# A nanobody against a Streptomyces response regulator

## The starting design

We began with a 126-residue nanobody set against a response regulator transcription factor from Streptomyces, or possibly one domain of it.

The target: MRELSAREREIAHLVGRGLTNKEIGKELFVSSKTVEQHLSHVYEKLALTNRRELRDHVQRGILTQGN

The starting nanobody: QVQLQESGGGLVQAGGSLRLSCAASERTRSAAYMGWFRQGPGKEREFAAAIRRRIGLAYYADSVKGRFTISRDNDKNTVYLQMNSLKPDDTAVYYCAAMDLSDDSTKFGVSDVKYWGQGTQVTVSS

Here is the predicted structure of the unmutated complex.
Amino acid sequence: MRELSAREREIAHLVGRGLTNKEIGKELFVSSKTVEQHLSHVYEKLALTNRRELRDHVQRGILTQGN
Amino acid sequence: QVQLQESGGGLVQAGGSLRLSCAASERTRSAAYMGWFRQGPGKEREFAAAIRRRIGLAYYADSVKGRFTISRDNDKNTVYLQMNSLKPDDTAVYYCAAMDLSDDSTKFGVSDVKYWGQGTQVTVSS
């Protein structure tokens, strides 16, 4: 699995919390188009196809890390 | 004028715990991350832990993962480092840092730091 950048991890984390691209952009001070571009790299690096799969992936990972 | 002020360092026996605090000034709020670097005797200053202040996502060096926990209290503009299961190799001056990363970065380095604290000594005896 290819390593995510810090920005990619942060965007994935916020997707897992249910934020939209606009809301993520507000949190990270970037445009929603920039968020979408980062998400396409995240999907490729994690071998996922869509936002729903990413949310599930992140939430499953959060549960296993949260002890 | 001190922008970052550490506290909580000291002497502890191996296996023990310490909690560091870092109070940050309002001027540091522009930096997206706060965290800790450390410098052991005869070594370079190295990354230990960081937290993305707005969202609370934490990052750790492999050498401390599972033993150290970083947290923040945004109302007090303060970051904490809980250090458990301390080893003699953890002996170092611990520096609070306020920093930013480029979009493509996967790790934290000293060149990313905008503000440094004065440092607090942690000594772990065997």
């Amino acid at each position: 699995m290819r390593e995510l950048s810090a920005r990619e991890r942060e965007i994935a984390h916020l997707v897992g919390r249910g934020l939209t691209n606009k809301e993520i952009g507000k949190e990270l001070f970037v445009s929603s188009k920039t968020v979408e571009q980062h998400l396409s790299h995240v999907y490729e690096k994690l071998a996922l196809t869509n936002r729903r799969e990413l949310r599930d992936h992140v939430q499953r990972g959060i549960l296993t890390q949260g002890n | 004028q001190v922008q970052l002020q550490e506290s909580g360092g000291g002497l502890v026996q191996a296996g023990g715990s310490l909690r560091l605090s870092c109070a940050a000034s309002e001027r540091t709020r522009s930096a997206a991350y706060m965290g800790w670097f450390r410098q052991g005797p005869g070594k370079e200053r190295e990354f230990a832990a960081a937290i993305r202040r707005r969202i609370g996502l934490a990052y750790y060096a492999d050498s401390v993962k599972g033993r150290f926990t970083i947290s923040r209290d945004n109302d007090k503009n303060t970051v904490y480092l809980q250090m458990n299961s301390l080893k003699p190799d953890d002996t170092a001056v611990y520096y609070c840092a306020a920093m930013d990363l480029s979009d493509d970065s996967t790790k934290f380095g000293v060149s990313d730091v905008k503000y440094w604290g004065q440092g607090t000594q942690v000594t772990v005896s065997s």

Residues are numbered sequentially along each chain, without an antibody numbering scheme. All the structures, and every gain or loss in binding, were computed rather than measured.

The nanobody sat against a mostly helical surface. Its Y33, in CDR1, and Y59, in CDR2, hydrogen-bonded to the target's E10, while R52 formed a salt bridge with the same glutamate. Elsewhere in CDR2, I55 and L57 lay along that helix and R54 reached the target's E27. CDR3 rested near the target's N-terminus.

Each trial changed the nanobody and compared it with the baseline, the best design up to that point.

## Trial 1: A32T

With A32T, predicted binding went down. The nanobody's A32, in CDR1, had no steady contact with the target, and the variant could not be placed reliably. Threonine adds a branch close to the backbone, but the contacts did not explain the loss.

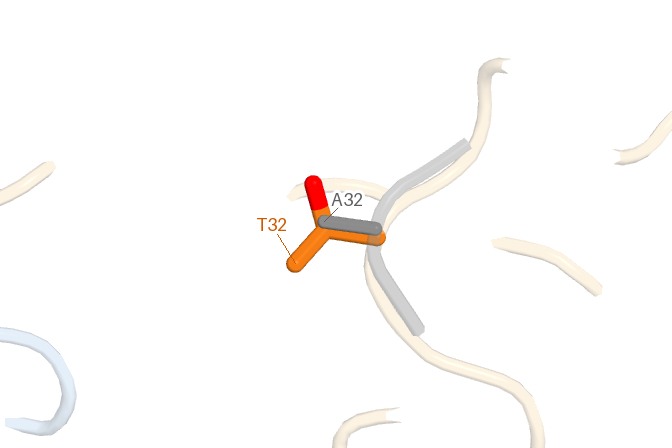
A32T is shown with the old side chain gray and the new one orange; target residues, blue in these close-ups, are too distant to appear here. Only one of the repeated predictions is pictured each time, with dashes for its possible hydrogen bonds; the text follows the consensus of the predictions, so the two can differ.

## Trial 2: L57T+Y59L

The L57T+Y59L variant was expected to bind less tightly than the baseline. L57 had lain against the target's R9, E10 and H13, and Y59 had touched A6 and hydrogen-bonded to E10. Threonine is shorter and leucine has no hydroxyl, so either change could have contributed. No dependable pose emerged.

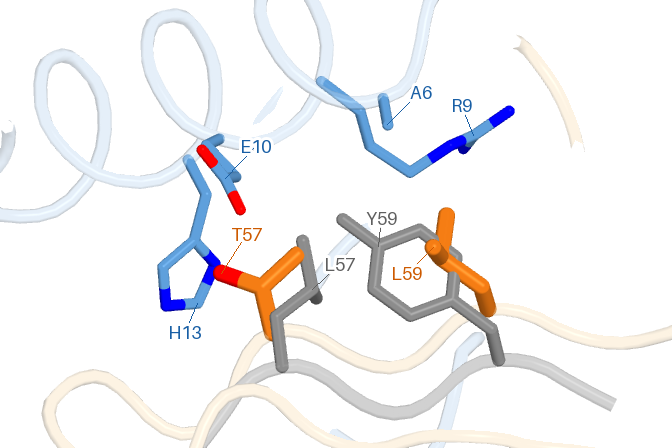
L57T+Y59L is shown with target residues A6, R9, E10 and H13.

## Trial 3: Y33F+D103E

When Y33F+D103E was introduced, modelled binding weakened, and the arrangement became uncertain. Phenylalanine lacks the hydroxyl that Y33 had offered the target's E10. In CDR3, D103 had paired with the target's R7, touched H38 and bonded to S5 through its backbone. Glutamate keeps the charge but carries it farther out. The two effects could not be separated.

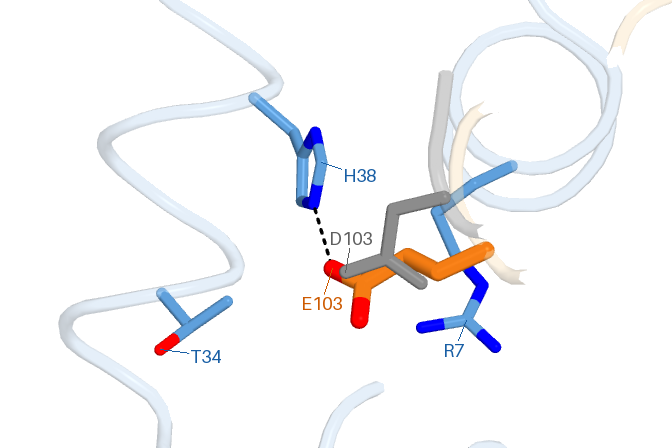
D103E is shown with target residues R7, T34 and H38.

## Trial 4: T106G

Swapping in T106G left a weaker predicted binder, with no clear placement. T106, in CDR3, had rested on the target's E3 and S5. Glycine removes that side chain and frees the backbone, which may have loosened this edge of the interface.

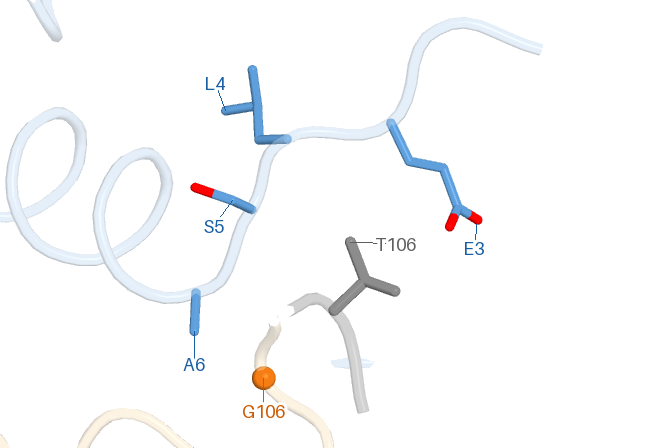
T106G is shown with target residues E3, L4, S5 and A6.

## Trial 5: L57I

With L57I, computed binding fell and the pose was unresolved. Isoleucine is the same size as leucine but branches nearer the backbone. That shape perhaps fitted less well across the target's R9, E10 and H13.

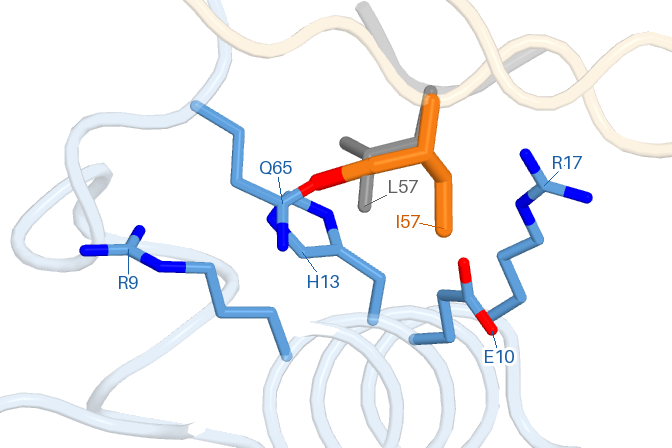
L57I is shown with target residues R9, E10, H13, R17 and Q65.

## Trial 6: L57Y

The L57Y variant was predicted to bind far more tightly than the baseline. Tyrosine touched the same target residues as leucine: R9, E10 and H13. Its neighbours also settled in, with R54 now resting against the target's E27, I55 against L28 and Y59 against E10. A broad ring with a polar tip plausibly suited this surface of long, polar side chains and helped seat CDR2. L57Y joined the baseline.

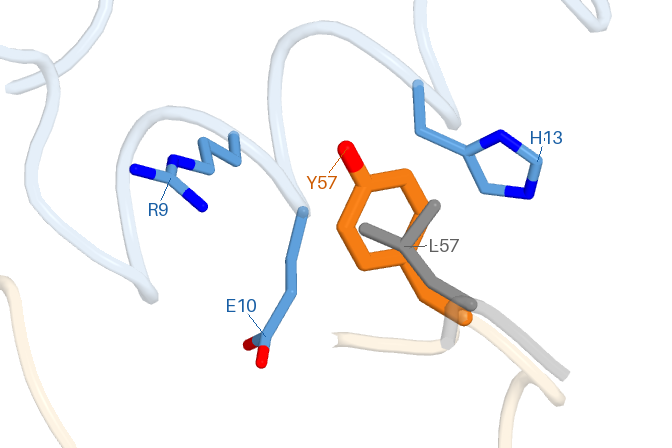
L57Y is shown with target residues R9, E10 and H13.

## Trial 7: R52G

Once R52G was introduced, predicted binding weakened sharply. R52 had lain against the target's E10 and formed a salt bridge with it, though it also sat near the like-charged R7. Glycine removes the repulsion along with every side-chain contact. The variant had no reliable pose, perhaps because of the gap left beside E10.

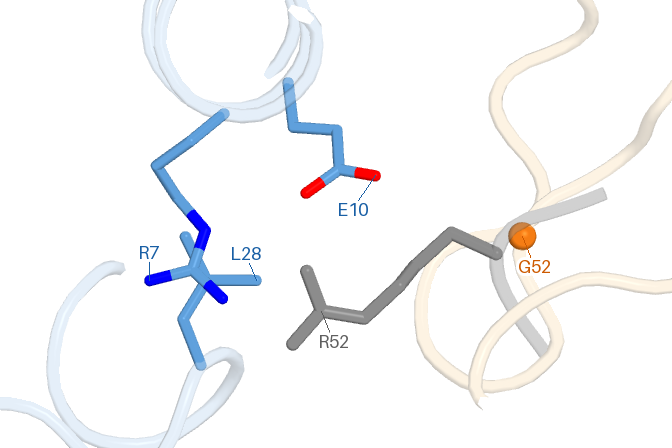
R52G is shown with target residues R7, E10 and L28.

## Trial 8: R52L+Y57L

Swapping in R52L+Y57L gave a much weaker binder in the calculations, with an uncertain placement. Leucine at 52 offered the target's E10 no polar partner, and leucine at 57 gave up the ring over R9, E10 and H13. Because Y57L reversed a large gain, we could not tell how much R52L cost.

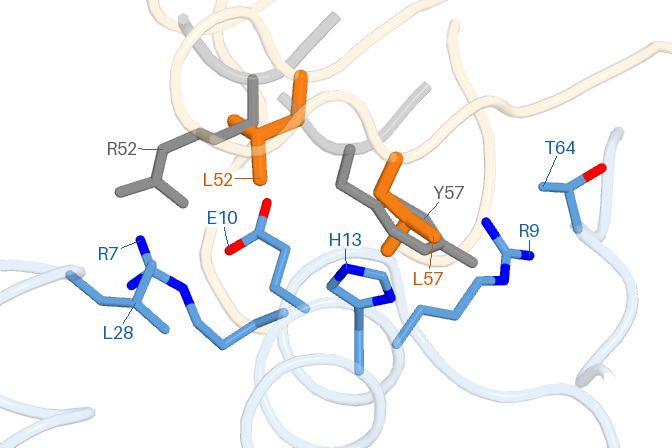
R52L+Y57L is shown with target residues R7, R9, E10, H13, L28 and T64.

## Trial 9: R52Y

With R52Y, modelled binding dropped steeply, and no clear pose remained. Tyrosine can donate a hydrogen bond, but its long, rigid side chain may not have fitted where arginine had bent against the target's E10.

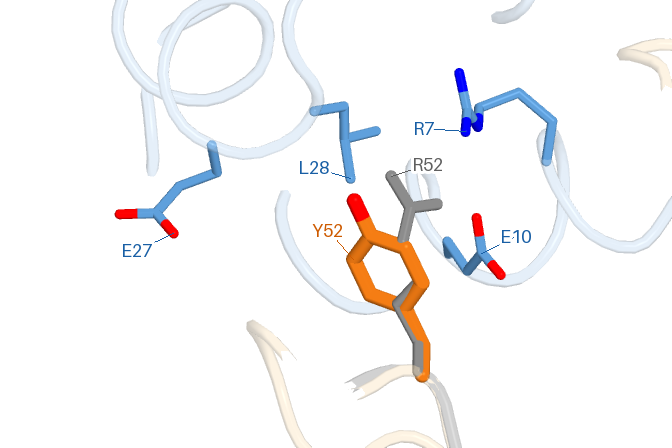
R52Y is shown with target residues R7, E10, E27 and L28.

## Trial 10: R52V+Y59L

The R52V+Y59L variant was expected to bind far less tightly and could not be positioned with confidence. Both changes removed polar partners of the target's E10, and Y59 had also been bonding to the backbone of A6. Surrounding a carboxylate with hydrocarbon is generally costly, though neither change was isolated here.

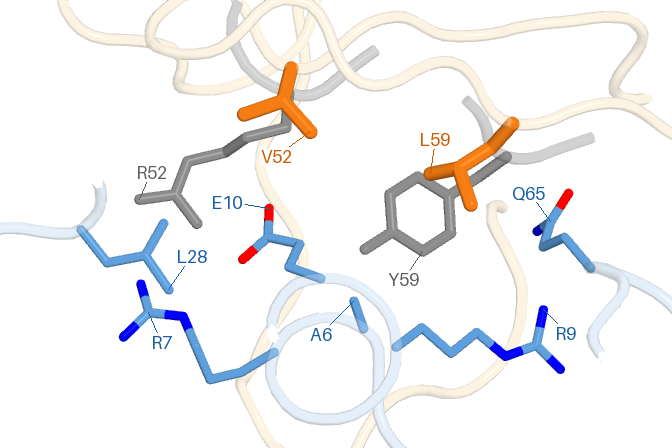
R52V+Y59L is shown with target residues A6, R7, R9, E10, L28 and Q65.

## Trial 11: Y57F+K107T

When Y57F+K107T was introduced, computed binding weakened. Phenylalanine still covered the target's R9, E10 and H13, and position 107, in CDR3, made no steady contact before or after. The missing hydroxyl or the lost positive charge might have mattered, but the contacts did not say which.

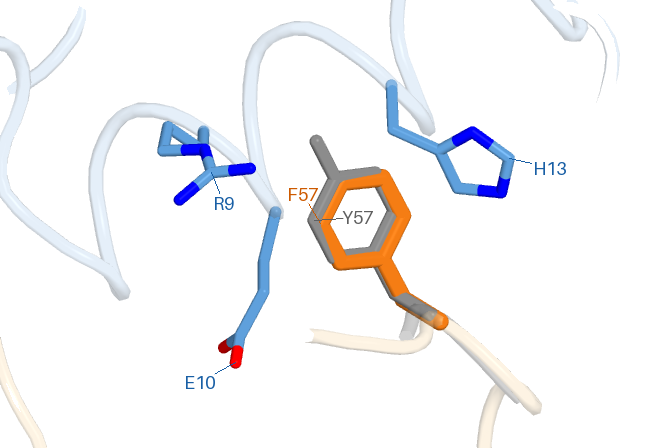
Y57F is shown with target residues R9, E10 and H13.

## Trial 12: L101G

Swapping in L101G left a much weaker predicted binder with no trustworthy pose. L101 had only grazed the target's A6, which seemed too little to explain the loss. The leucine may instead have supported the shape of CDR3.

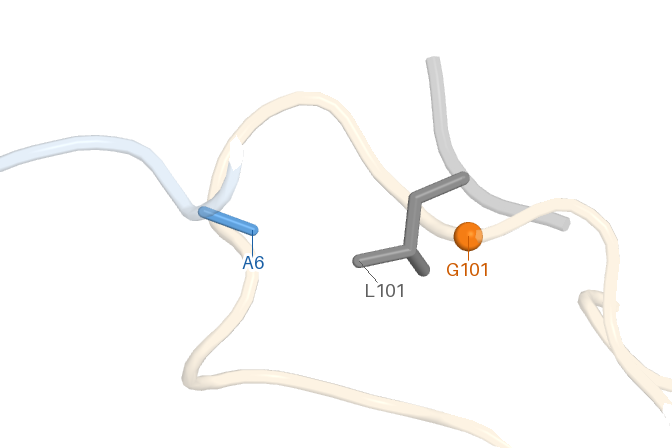
L101G is shown near target residue A6, with the variant laid onto the earlier design's pose.

## Trial 13: R52D

With R52D, predicted binding fell a long way, and the placement became unclear. Aspartate might have suited the target's R7, but it replaced the salt bridge to E10 with a like charge, probably a poor trade at this position.

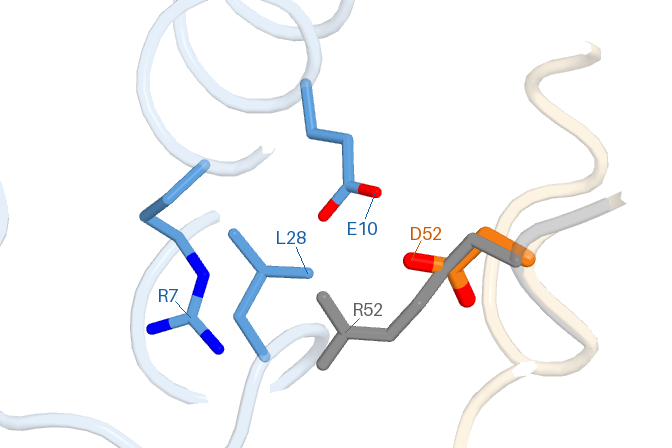
R52D is shown with target residues R7, E10 and L28.

## Trial 14: A32E+S105A

The A32E+S105A variant was predicted to bind more tightly than the baseline. Where alanine had made no steady contact, E32 formed a salt bridge with the target's R7. In CDR3, A105 kept the backbone-to-backbone hydrogen bond with the target's A6, which needs no serine hydroxyl. The new bridge was a plausible source of the gain, but it was not tested alone. Both changes were carried forward.

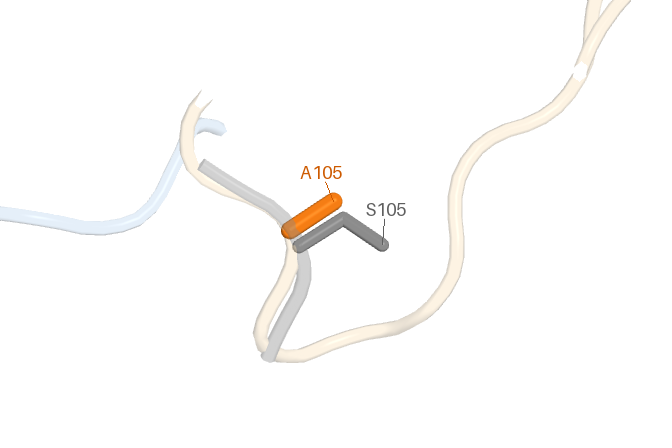
S105A is shown, with no target residue close enough to be drawn.

## Trial 15: E32D+I55H

Once E32D+I55H was introduced, modelled binding weakened greatly and the pose was no longer dependable. The shorter aspartate may have struggled to reach the target's R7. Meanwhile, histidine put a polar ring where I55 had nestled against E10 and the hydrophobic L14 and L28. Either could have been responsible.

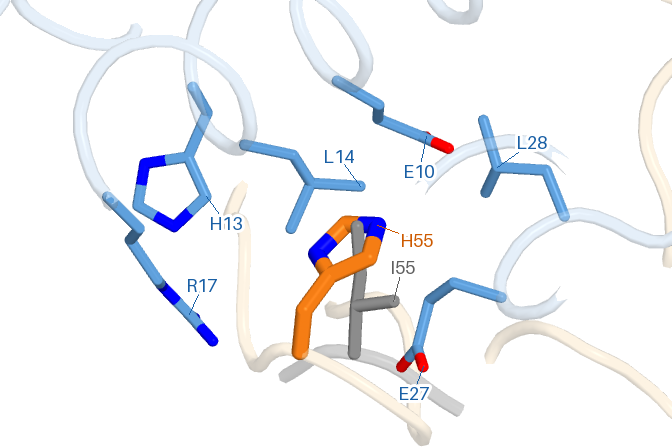
I55H is shown with target residues E10, H13, L14, R17, E27 and L28.

## Trial 16: R52I+R54E

Swapping in R52I+R54E produced a far weaker computed binder that could not be placed reliably. R54 had touched the target's F29 and held E27 by both a salt bridge and a hydrogen bond to its backbone. Glutamate would be expected to repel E27, while isoleucine at 52 gave up the bridge to E10. Their separate costs remained unknown.

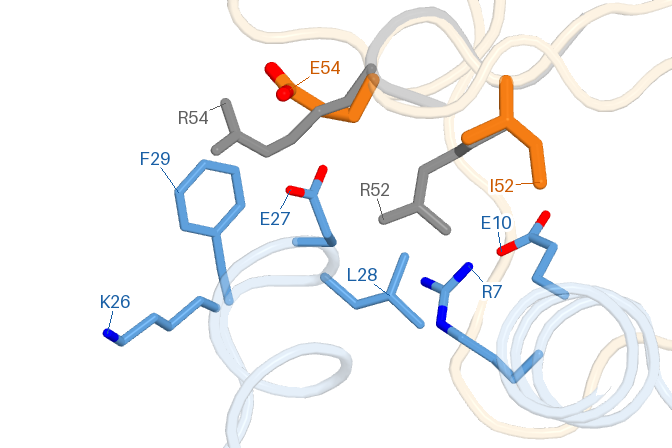
R52I+R54E is shown with target residues R7, E10, K26, E27, L28 and F29, with the variant laid onto the earlier design's pose.

## Trial 17: Y57M+T106H

With Y57M+T106H, predicted binding went down sharply. Yet methionine still touched the target's R9, E10 and H13. H106 kept threonine's contact with E3, bonded to that residue's backbone and reached S5. The contacts therefore did not account for the drop, although a flexible chain may have been a poor substitute for the ring at 57.

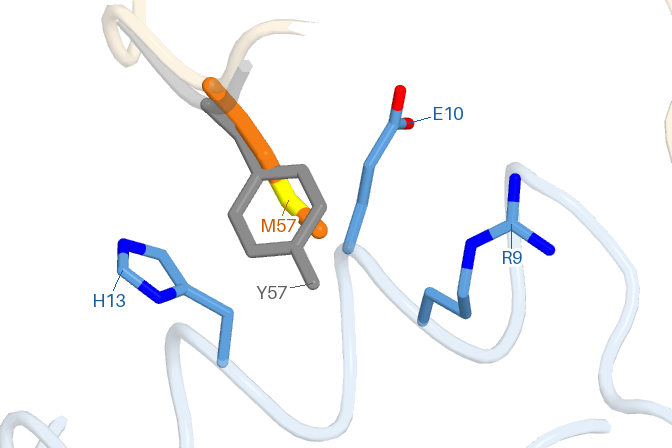
Y57M is shown with target residues R9, E10 and H13.

## Trial 18: S30G+R52H

The S30G+R52H variant was expected to bind more tightly than the baseline. Position 30, in CDR1, made no steady contact as either residue. H52 stayed against the target's E10 and reached L28, giving up both the salt bridge and the like-charge encounter with R7. The nanobody's E32 now lay near the like-charged E10 as well.

So the bridge from 52 was dispensable in this setting. A compact, polar ring may have filled the space better than the earlier replacements, though S30G could also have helped. Both changes entered the baseline.

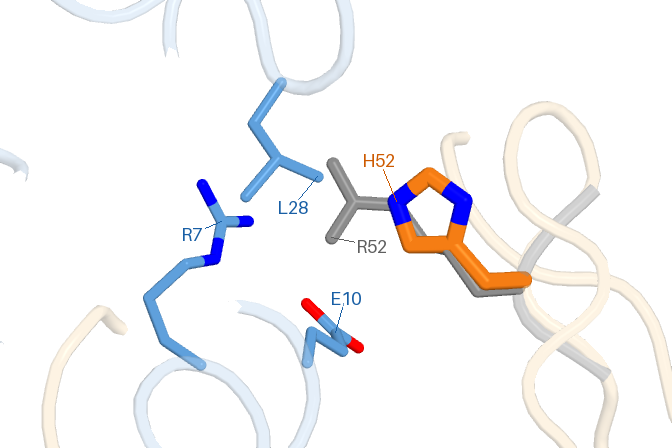
R52H is shown with target residues R7, E10 and L28.

## Trial 19: Y57N+D104G

When Y57N+D104G was introduced, computed binding weakened substantially. In this baseline, Y57 also hydrogen-bonded to the backbone of the target's T64 and G66. Asparagine kept contact with E10 and H13 but lost those bonds and R9, and H52 slipped off L28. Position 104 only brushed the target's S5 either way. The shorter reach at 57 was a likely cause, though glycine may also have loosened CDR3.

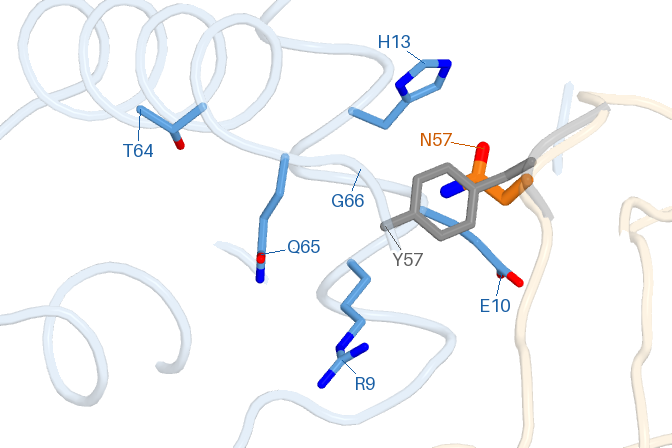
Y57N is shown with target residues R9, E10, H13, T64, Q65 and G66.

## The final design

The best design came from trial 18 and carried S30G+A32E+R52H+L57Y+S105A. It was predicted to bind far better than the start, with moderate confidence in the modelled interface.

Its sequence: QVQLQESGGGLVQAGGSLRLSCAASERTRGAEYMGWFRQGPGKEREFAAAIHRRIGYAYYADSVKGRFTISRDNDKNTVYLQMNSLKPDDTAVYYCAAMDLSDDATKFGVSDVKYWGQGTQVTVSS

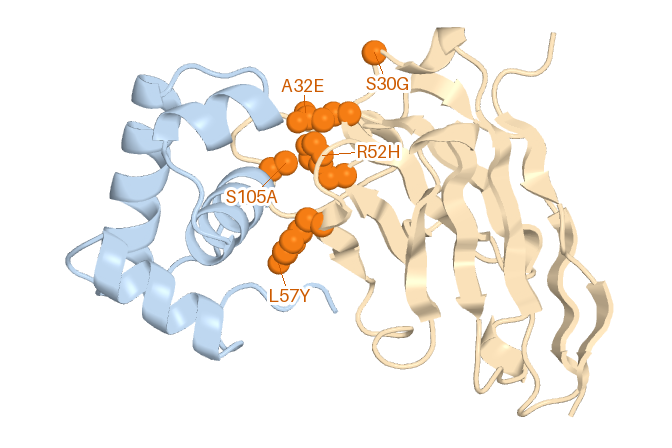
The whole final complex is shown with the target pale blue, the nanobody pale orange and the side chains that differ from the start as orange spheres.

## What this target wants

The predictions favored an interface built around the target's E10. The nanobody's Y33 and Y59 supplied hydrogen bonds to it, and position 52 did well with arginine or, alongside S30G, histidine. The clearest single gain was tyrosine at 57, which lay across the target's R9, E10 and H13 and, in the final design, bonded to its C-terminal loop.

Around that centre, the favored design had a glutamate at 32 for the target's R7, an arginine at 54 for E27 and F29, and a hydrophobic isoleucine at 55 for L14 and L28. In CDR3, the backbone of 105 held the target's A6, T106 rested on E3 and D103 touched H38.

The predictions argued against glycine, aspartate or tyrosine at 52, leucine or isoleucine at 57, threonine at 32, and glycine at 101 or 106. Aliphatic residues at 52, other replacements for Y57, loss of the hydroxyl at 33 or 59, histidine at 55 and glutamate at 54 also fared poorly, but only in paired changes, so those cautions were less certain.